# Side-chain swaps in a nanobody against RNA 2',3'-cyclic phosphodiesterase

The target, RNA 2',3'-cyclic phosphodiesterase from Polyangiaceae: MRVFVAVEPGADQLRKINSFVEKLTPKAPSAKWVDPAGLHVSLAFLGDIAEERLPLVIAAAESASALHRPLTLRLGKGGVFGAGRRPRVLWLEVTGDVDELGAVRRDLEQALAMSTGYVPEMERFEPHLTLARSRDPRGDTALETCAQMLADEDFGEVRVAELVVYQSELTPKGARYTVMARAPLTALLQV

The starting nanobody, numbered sequentially along its chain: QVQLVESGGGLVQPGGSLRLSCAASGSSLDDMKAGWYRQAPGEQRESVASMSFFGRLYYADSVKGRFTISRDNAKNTVALQMNSLKPEDTAVYYCHAREADNFGPMSYWGQGTQVTVSS

Predicted structure:
Amino acid sequence: MRVFVAVEPGADQLRKINSFVEKLTPKAPSAKWVDPAGLHVSLAFLGDIAEERLPLVIAAAESASALHRPLTLRLGKGGVFGAGRRPRVLWLEVTGDVDELGAVRRDLEQALAMSTGYVPEMERFEPHLTLARSRDPRGDTALETCAQMLADEDFGEVRVAELVVYQSELTPKGARYTVMARAPLTALLQV
Amino acid sequence: QVQLVESGGGLVQPGGSLRLSCAASGSSLDDMKAGWYRQAPGEQRESVASMSFFGRLYYADSVKGRFTISRDNAKNTVALQMNSLKPEDTAVYYCHAREADNFGPMSYWGQGTQVTVSS
Repeated sequence: MRVFVAVEPGADQLRKINSFVEKLTPKAPSAKWVDPAGLHVSLAFLGDIAEERLPLVIAAAESASALHRPLTLRLGKGGVFGAGRRPRVLWLEVTGDVDELGAVRRDLEQALAMSTGYVPEMERFEPHLTLARSRDPRGDTALETCAQMLADEDFGEVRVAELVVYQSELTPKGARYTVMARAPLTALLQV
Repeated sequence: QVQLVESGGGLVQPGGSLRLSCAASGSSLDDMKAGWYRQAPGEQRESVASMSFFGRLYYADSVKGRFTISRDNAKNTVALQMNSLKPEDTAVYYCHAREADNFGPMSYWGQGTQVTVSS
């Protein structure tokens, strides 16, 4: 089963993003667009794991979430990966408590490494929210147009109160996500 | 399907150089996190060098200043130039690539290529 751990935007932000995306989809009709209900900011990608290992992933997520208080993020302007040539991915910028989200990710990766043999990624955490992906392996220039339409957008603040463990399945209609667990950010605030 | 094929491994003397290459097929690397991992016998696999989704370069402290990761988008390859090689660099080197999220993140590994640094 394919598994990853992520955080979700709030319902208000999902509605605002979906409303704007409806203006974008005619501009990139060949792109694979994320279902608004499946929008997320990924923290760790485990790939294919044996189903019996899932409880270890959930325990790791709970161990990490218990160390942190709820966060505030901000979803902003659009961009692409592969800019200047053949854009493959359209995304939204994530700002706000990103240093704190990076600390959550580091604790999550450490817990996963100890229990599952997960190899932590070495790069600095650069969070983003993916909106669409090119179906063409060579890219889709329409995604650049969509990014330009998003260049000055600000979808506001998102309160993040939990980590989500997802199973991902590829279907003919795109990726299908199943929530396997929710791990609350429960660290006590010190006054 | 995405496939990754490594080349350029072999036997080299201490202080020597090797260039590893990883060719991708079935998708473009320019929108992926791509990098190199290594595993010595009896050890856990470790990250050596990577290129983020945003094109930033990262190196393990043990290889910083000696190894250089690069990407050739026209050839759809990622390479690792390894200079000033040491016996502790002896390992199987794996190419790794990961897609952006929100589409069921796909992670791809090459078969590995052996690097042996010995006199």

All structures and changes in binding described here were predicted by computation, and none was measured.

## Trial 1: S52A + N102R

With S52A + N102R, the nanobody was expected to be a weaker binder than the starting design. Its Ser52 in CDR2 had hydrogen-bonded to the target's Glu126, which alanine's side chain cannot do. Asn102 in CDR3 had bonded to the target's His40 and Thr130, where arginine may have been too long. The variant could not be placed reliably, so these reasons are inferences.

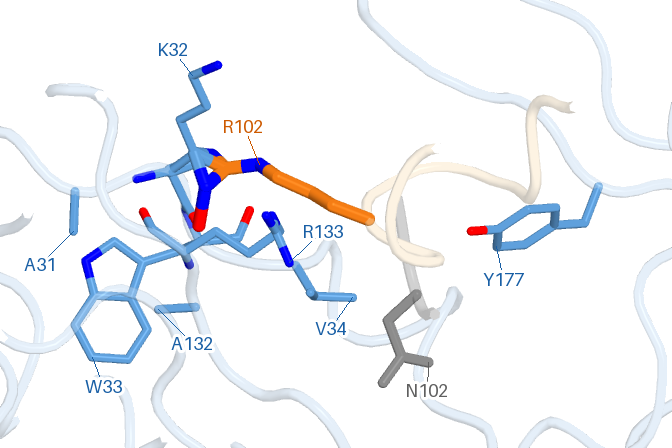
N102R near the target's Val34, Arg133 and Tyr177, with the old side chain gray, the new one orange and target residues blue. In every panel, a dashed line is a polar contact in that particular model; the text follows the consensus of the predictions, so the two can differ.

## Trial 2: S52N + R98K + D101N

S52N + R98K + D101N also gave a predicted weaker binder. In CDR3, Arg98 had formed a salt bridge with the target's Glu121, and Asp101 had hydrogen-bonded to the target's Ser42. All the swaps were chemically mild but altered reach or hydrogen-bonding pattern. With no dependable structure, none could be singled out.

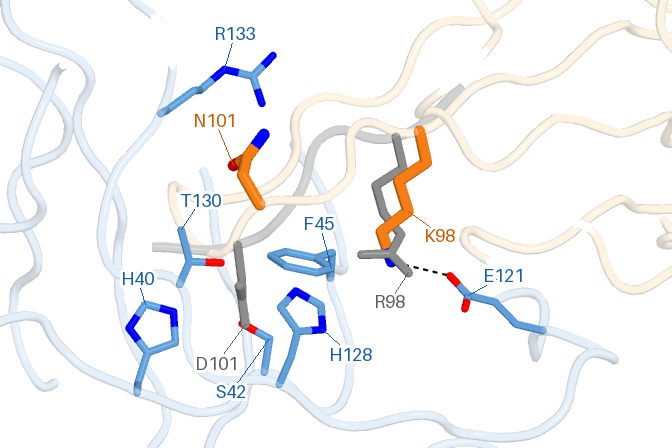
D101N and R98K among the target's His40, Ser42, Phe45 and Glu121.

## Trial 3: S28Y + S50N + Y58V

A weaker binder was expected from S28Y + S50N + Y58V. Ser28 in CDR1 had only grazed the target. In CDR2, Ser50 had hydrogen-bonded to the target's Glu123, and Tyr58 had lain along its Met122, Glu123 and Arg124. Valine probably covered less of that loop than an aromatic ring, though the variant's placement was uncertain.

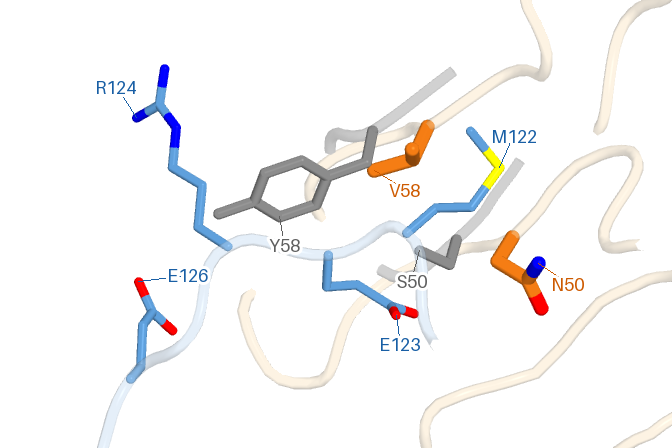
Y58V and S50N beside the target's Met122, Glu123 and Arg124.

## Trial 4: K33M + N102Y

The K33M + N102Y variant was expected to be a weaker binder. Lys33 in CDR1 had paired with the target's Glu121 and Glu123, and methionine offered similar length without the charge. Tyrosine may also have crowded the site occupied by Asn102. No trustworthy model emerged to separate these possibilities.

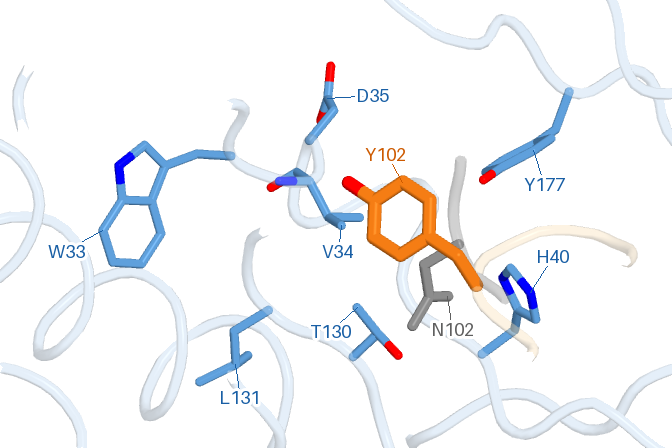
N102Y, laid onto the earlier design's pose, near the target's Val34, His40 and Thr130.

## Trial 5: P105W

On its own, P105W made for a predicted weaker binder. Pro105 in CDR3 had rested against the target's Phe4 and Phe45. Tryptophan might seem a natural partner for those rings, but it is much bulkier and lacks proline's backbone restraint. How this variant sat on the target remained unresolved.

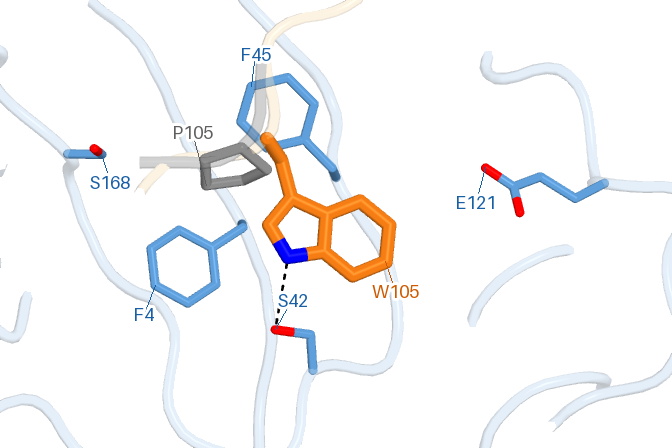
P105W near the target's Phe4, Ser42 and Phe45.

## Trial 6: R98N + F103Y

R98N + F103Y was likewise expected to be a weaker binder. Asparagine could not keep Arg98's salt bridge to the target's Glu121. Phe103 in CDR3 had nestled among the target's Lys32, Val34, Thr130, Ala132 and Arg133, where an added hydroxyl might be hard to accommodate. The predicted complex was too uncertain to apportion blame.

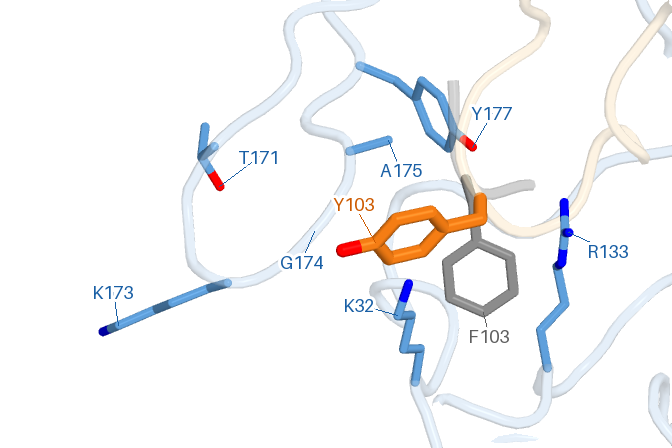
F103Y near the target's Lys32, Arg133 and Tyr177.

## Trial 7: R98L

R98L alone yielded a predicted weaker binder. Arg98 had both leaned on the target's Phe45 and paired with its Glu121, and leucine could supply only the nonpolar contact. Although no reliable structure resulted, this and the earlier lysine and asparagine variants suggested that arginine's reach and charge mattered together.

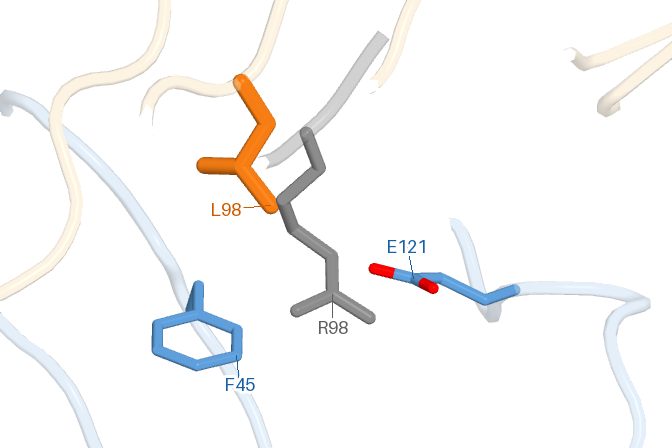
R98L beside the target's Phe45 and Glu121.

## Trial 8: A100P + D101S + N102G

A100P + D101S + N102G was expected to be a stronger binder, and it became the best design so far. Ala100 had pressed against the target's Val89, which Pro100 only brushed. Ser101 kept Asp101's contact with the target's Phe45, dropped the bonds to Ser42 and made a backbone hydrogen bond to Thr130. Gly102 retained only the backbone bond to the target's Tyr177.

In the framework, the nanobody's Arg45 reached the target's Val119, while Ser52 lost its bond to Glu126. Proline's rigidity and glycine's freedom may have let CDR3 settle more comfortably, but the credit belonged to the set.

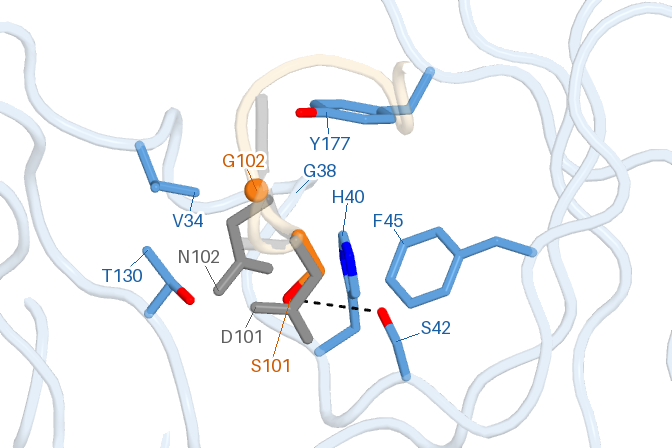
N102G and D101S near the target's His40, Ser42, Phe45, Thr130 and Tyr177.

## Trial 9: E99R

Against this new baseline, E99R was expected to be a weaker binder. Glu99 in CDR3 had formed a salt bridge with the target's Arg133, and the swap put a positive charge beside that same arginine. Turning attraction into repulsion was the likely cause, even though the nanobody's Ser52 regained its hydrogen bond.

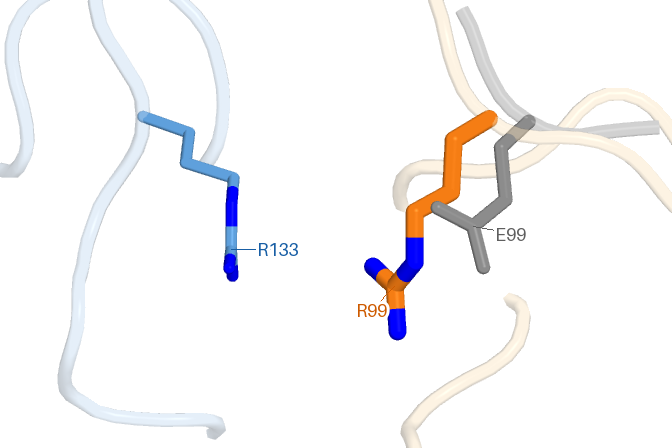
E99R beside the target's Arg133.

## Trial 10: D30F + S50K + R56K

A much weaker binder was predicted for D30F + S50K + R56K. In CDR1, Phe30 lay against the target's Arg88 and Pro137 but lacked Asp30's salt bridge to Arg88. Lys50 traded serine's hydrogen bond to Glu123 for a salt bridge to Glu121. In CDR2, Lys56 made no lasting contact where arginine had paired with the target's Glu126. The new interactions apparently could not repay the losses.

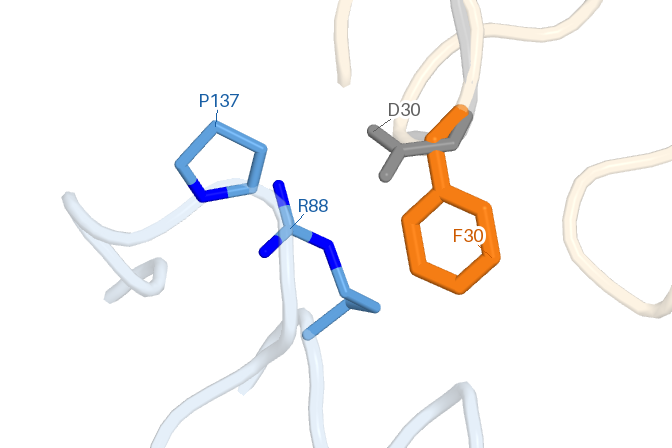
D30F by the target's Arg88 and Pro137, with the old binder laid onto the new pose.

## Trial 11: A34L

A34L produced a predicted stronger binder and was carried forward. Neither alanine nor leucine at this CDR1 position touched the target steadily, so direct contacts did not explain the gain. A backbone hydrogen bond did appear between the nanobody's Asp30 and the target's Ala83. Leucine may have filled space within the nanobody and steadied the loop.

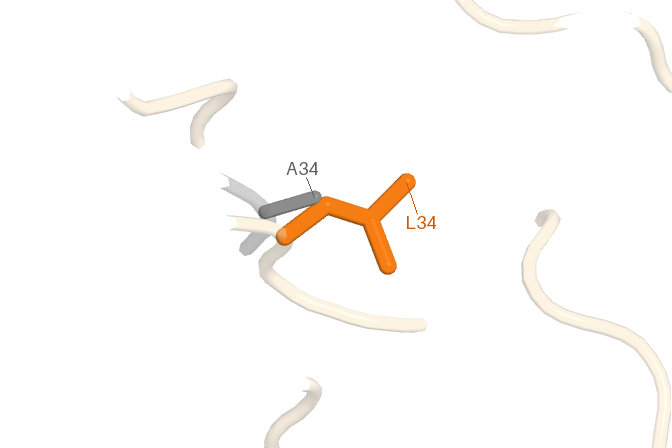
A34L, with no target residue close enough to be drawn.

## Trial 12: P105M

With P105M, the design was expected to be a much weaker binder. Methionine touched the target's Phe4 and His40 as well as Phe45, proline's partner. Elsewhere, however, Asp30 lost its new bond, and Pro100 and Phe103 drew away from the target's Phe81 and Trp33, respectively. As perhaps with tryptophan, a larger nonpolar side chain seemed to unsettle the fit.

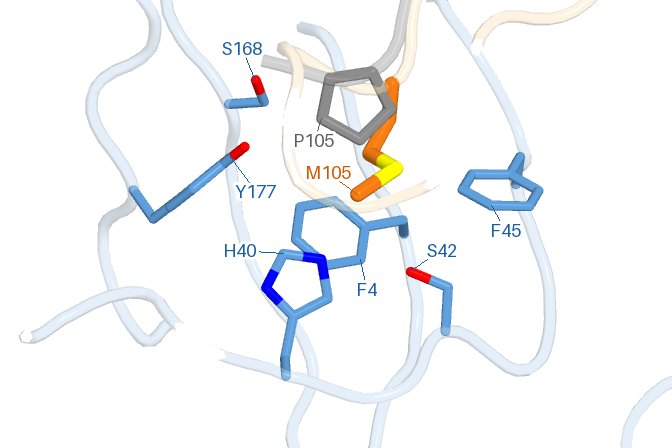
P105M among the target's Phe4, His40 and Phe45.

## Trial 13: S50A + P105E

The S50A + P105E pair was expected to be a much stronger binder and became the best design so far. Ala50 gave up serine's hydrogen bond to the target's Glu123 and lay against Met122. Glu105 kept proline's contact with the target's Phe45, added Phe4, Ser168 and Tyr177, and hydrogen-bonded to His40 and Tyr177. The backbone of the nanobody's Gly104 gained a bond to Ser168, while that of Ser101 lost its bond to Thr130.

Glutamate's carboxylate could satisfy polar groups beside the aromatic rings in a way that methionine and tryptophan presumably could not. Neither swap was tried alone, however, so their shares remained unknown.

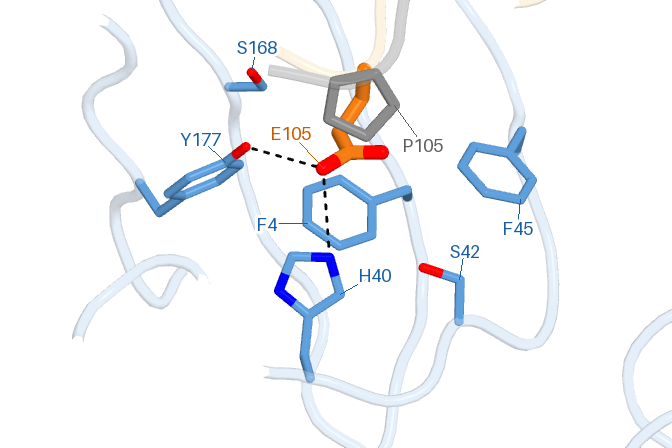
P105E among the target's Phe4, His40, Phe45, Ser168 and Tyr177.

## Trial 14: F54L + R98N

F54L + R98N led to a predicted weaker binder. Phe54 in CDR2 had spanned the target's Phe81, Trp91, Glu126 and His128, whereas leucine reached only Phe81 and Glu126. Asn98 still touched the target's Phe45, but a hydrogen bond replaced the salt bridge to Glu121. Both the lost aromatic surface and the lost charge plausibly contributed.

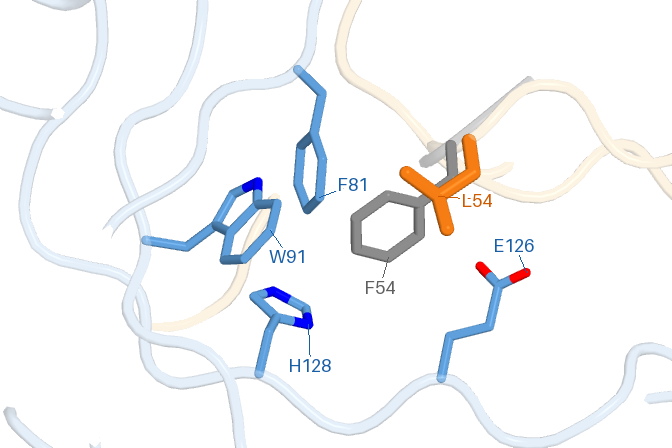
F54L near the target's Phe81, Trp91, Glu126 and His128.

## Trial 15: Y58L + Y59F + F103I

The expectation for Y58L + Y59F + F103I was a much weaker binder. Leu58 no longer reached the target's Arg124, while position 59 in CDR2 only skimmed Met122 with either ring. Ile103 kept contact with the target's Arg133 but exchanged Lys32, Val34 and Ala132 for Val89 and Thr130, and lost the backbone bond to Tyr177. The nanobody's Asp31 also lost its salt bridge to Arg133. Branched side chains seemed poor substitutes for flat rings here.

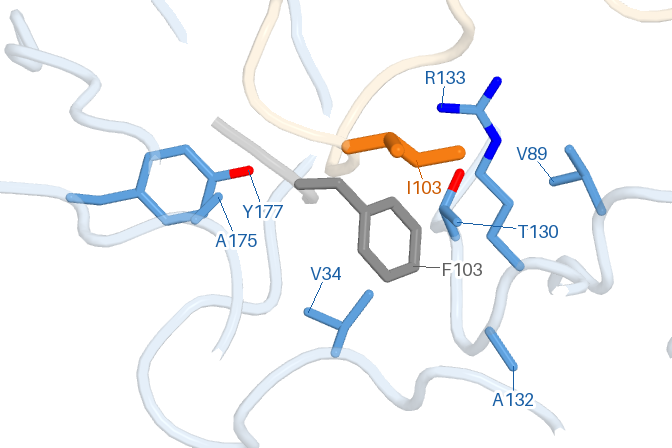
F103I among the target's Val34, Val89, Thr130, Arg133 and Tyr177.

## Trial 16: Y59K + S101G + G102K

Y59K + S101G + G102K was also expected to be a much weaker binder. Tyr59 had been peripheral, but Ser101 had by then formed a hydrogen bond to the target's Ser42, and Gly102 a backbone bond to its Tyr177. The variant found no convincing placement. Arginine, tyrosine and now lysine at position 102 had all appeared in losing combinations, hinting at limited room.

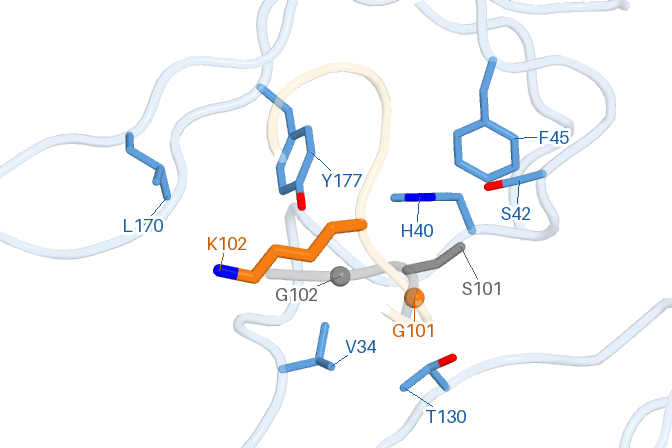
G102K and S101G, laid onto the earlier design's pose, near the target's His40, Ser42 and Tyr177.

## Trial 17: K33N + G104L

Combining K33N + G104L gave a predicted much weaker binder. Asn33 lost lysine's salt bridges to the target's Glu121 and Glu123. In CDR3, Gly104 had made backbone hydrogen bonds to the target's Arg2, Ser168 and Tyr177. Leucine kept only the bond to Ser168 while touching Leu170 and Ala175. That nonpolar contact apparently did not offset the missing polar ones.

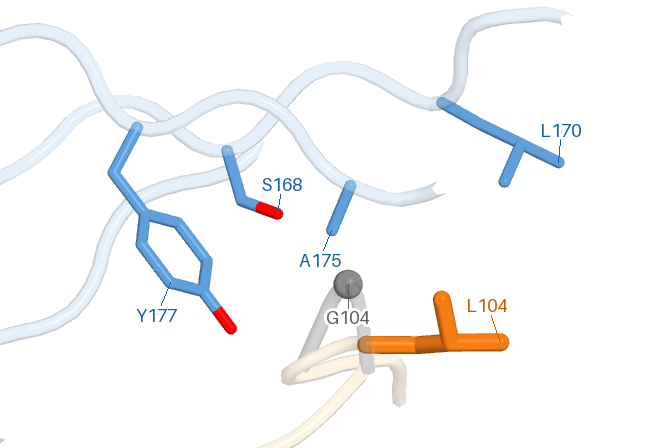
G104L near the target's Ser168, Leu170, Ala175 and Tyr177.

## Trial 18: Y58F + E99D

With Y58F + E99D, a much weaker binder was expected, and the nanobody shifted on the target. Phe58, lacking the hydroxyl, lost contact with the target's Met122. The shorter Asp99 paired with the target's Arg88 instead of Arg133, while the nanobody's Asp30 moved from Arg88 to Arg85. Small chemical changes thus seemed able to rearrange the charge network, though neither was isolated.

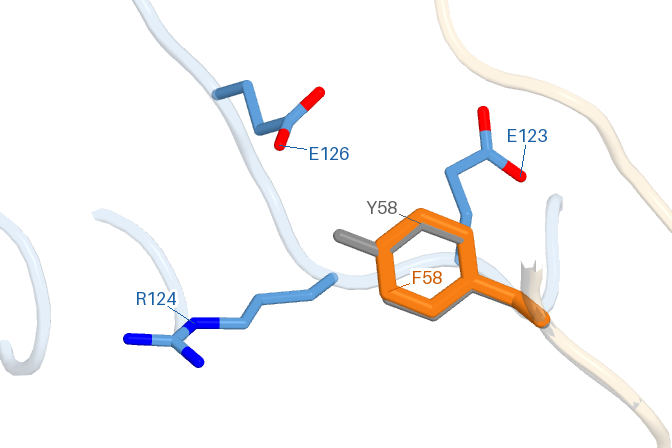
Y58F by the target's Glu123, Arg124 and Glu126, with the old binder laid onto the new pose.

## The final design and what the target wants

The best design overall came from trial 13 and carried A34L + S50A + A100P + D101S + N102G + P105E. It was expected to be a much stronger binder than the start, with a confidently modelled interface.

Its sequence: QVQLVESGGGLVQPGGSLRLSCAASGSSLDDMKLGWYRQAPGEQRESVAAMSFFGRLYYADSVKGRFTISRDNAKNTVALQMNSLKPEDTAVYYCHAREPSGFGEMSYWGQGTQVTVSS

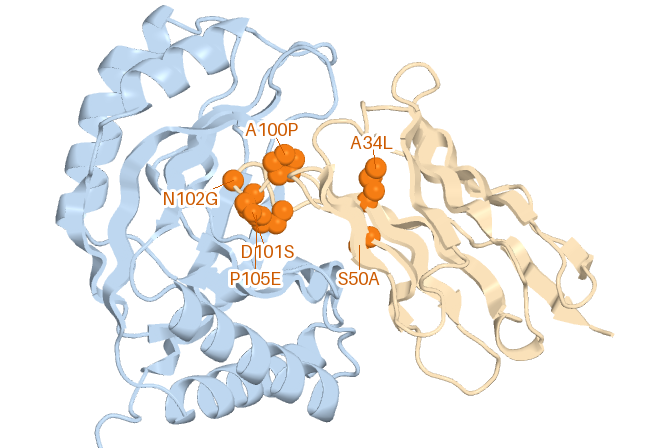
The whole final complex, with the target pale blue, the binder pale orange and side chains that differ from the start as orange spheres.

The predictions favored matched charges with the right reach. The nanobody's Asp30, Asp31 and Glu99 faced the target's Arg88 and Arg133, while its Lys33, Arg56 and Arg98 met the target's Glu121, Glu123 and Glu126. They also favored keeping the nanobody's aromatic Phe54, Tyr58 and Phe103, along with a small residue at 50 and leucine at 34, away from the interface.

In CDR3, they favored Pro100, Ser101 and glycines at 102 and 104, whose backbones bonded to the target's Tyr177. Position 105 appeared to want glutamate, which could both lie against the target's phenylalanines and hydrogen-bond to its His40 and Tyr177.

The changes to avoid, by these predictions, were reversing, removing or shortening the paired charges, replacing the contacting rings with aliphatic side chains, adding bulk at the CDR3 glycines and placing a large nonpolar residue at 105. Many of these preferences rested on combined swaps, and the clearest single-swap evidence came from positions 34, 98, 99 and 105.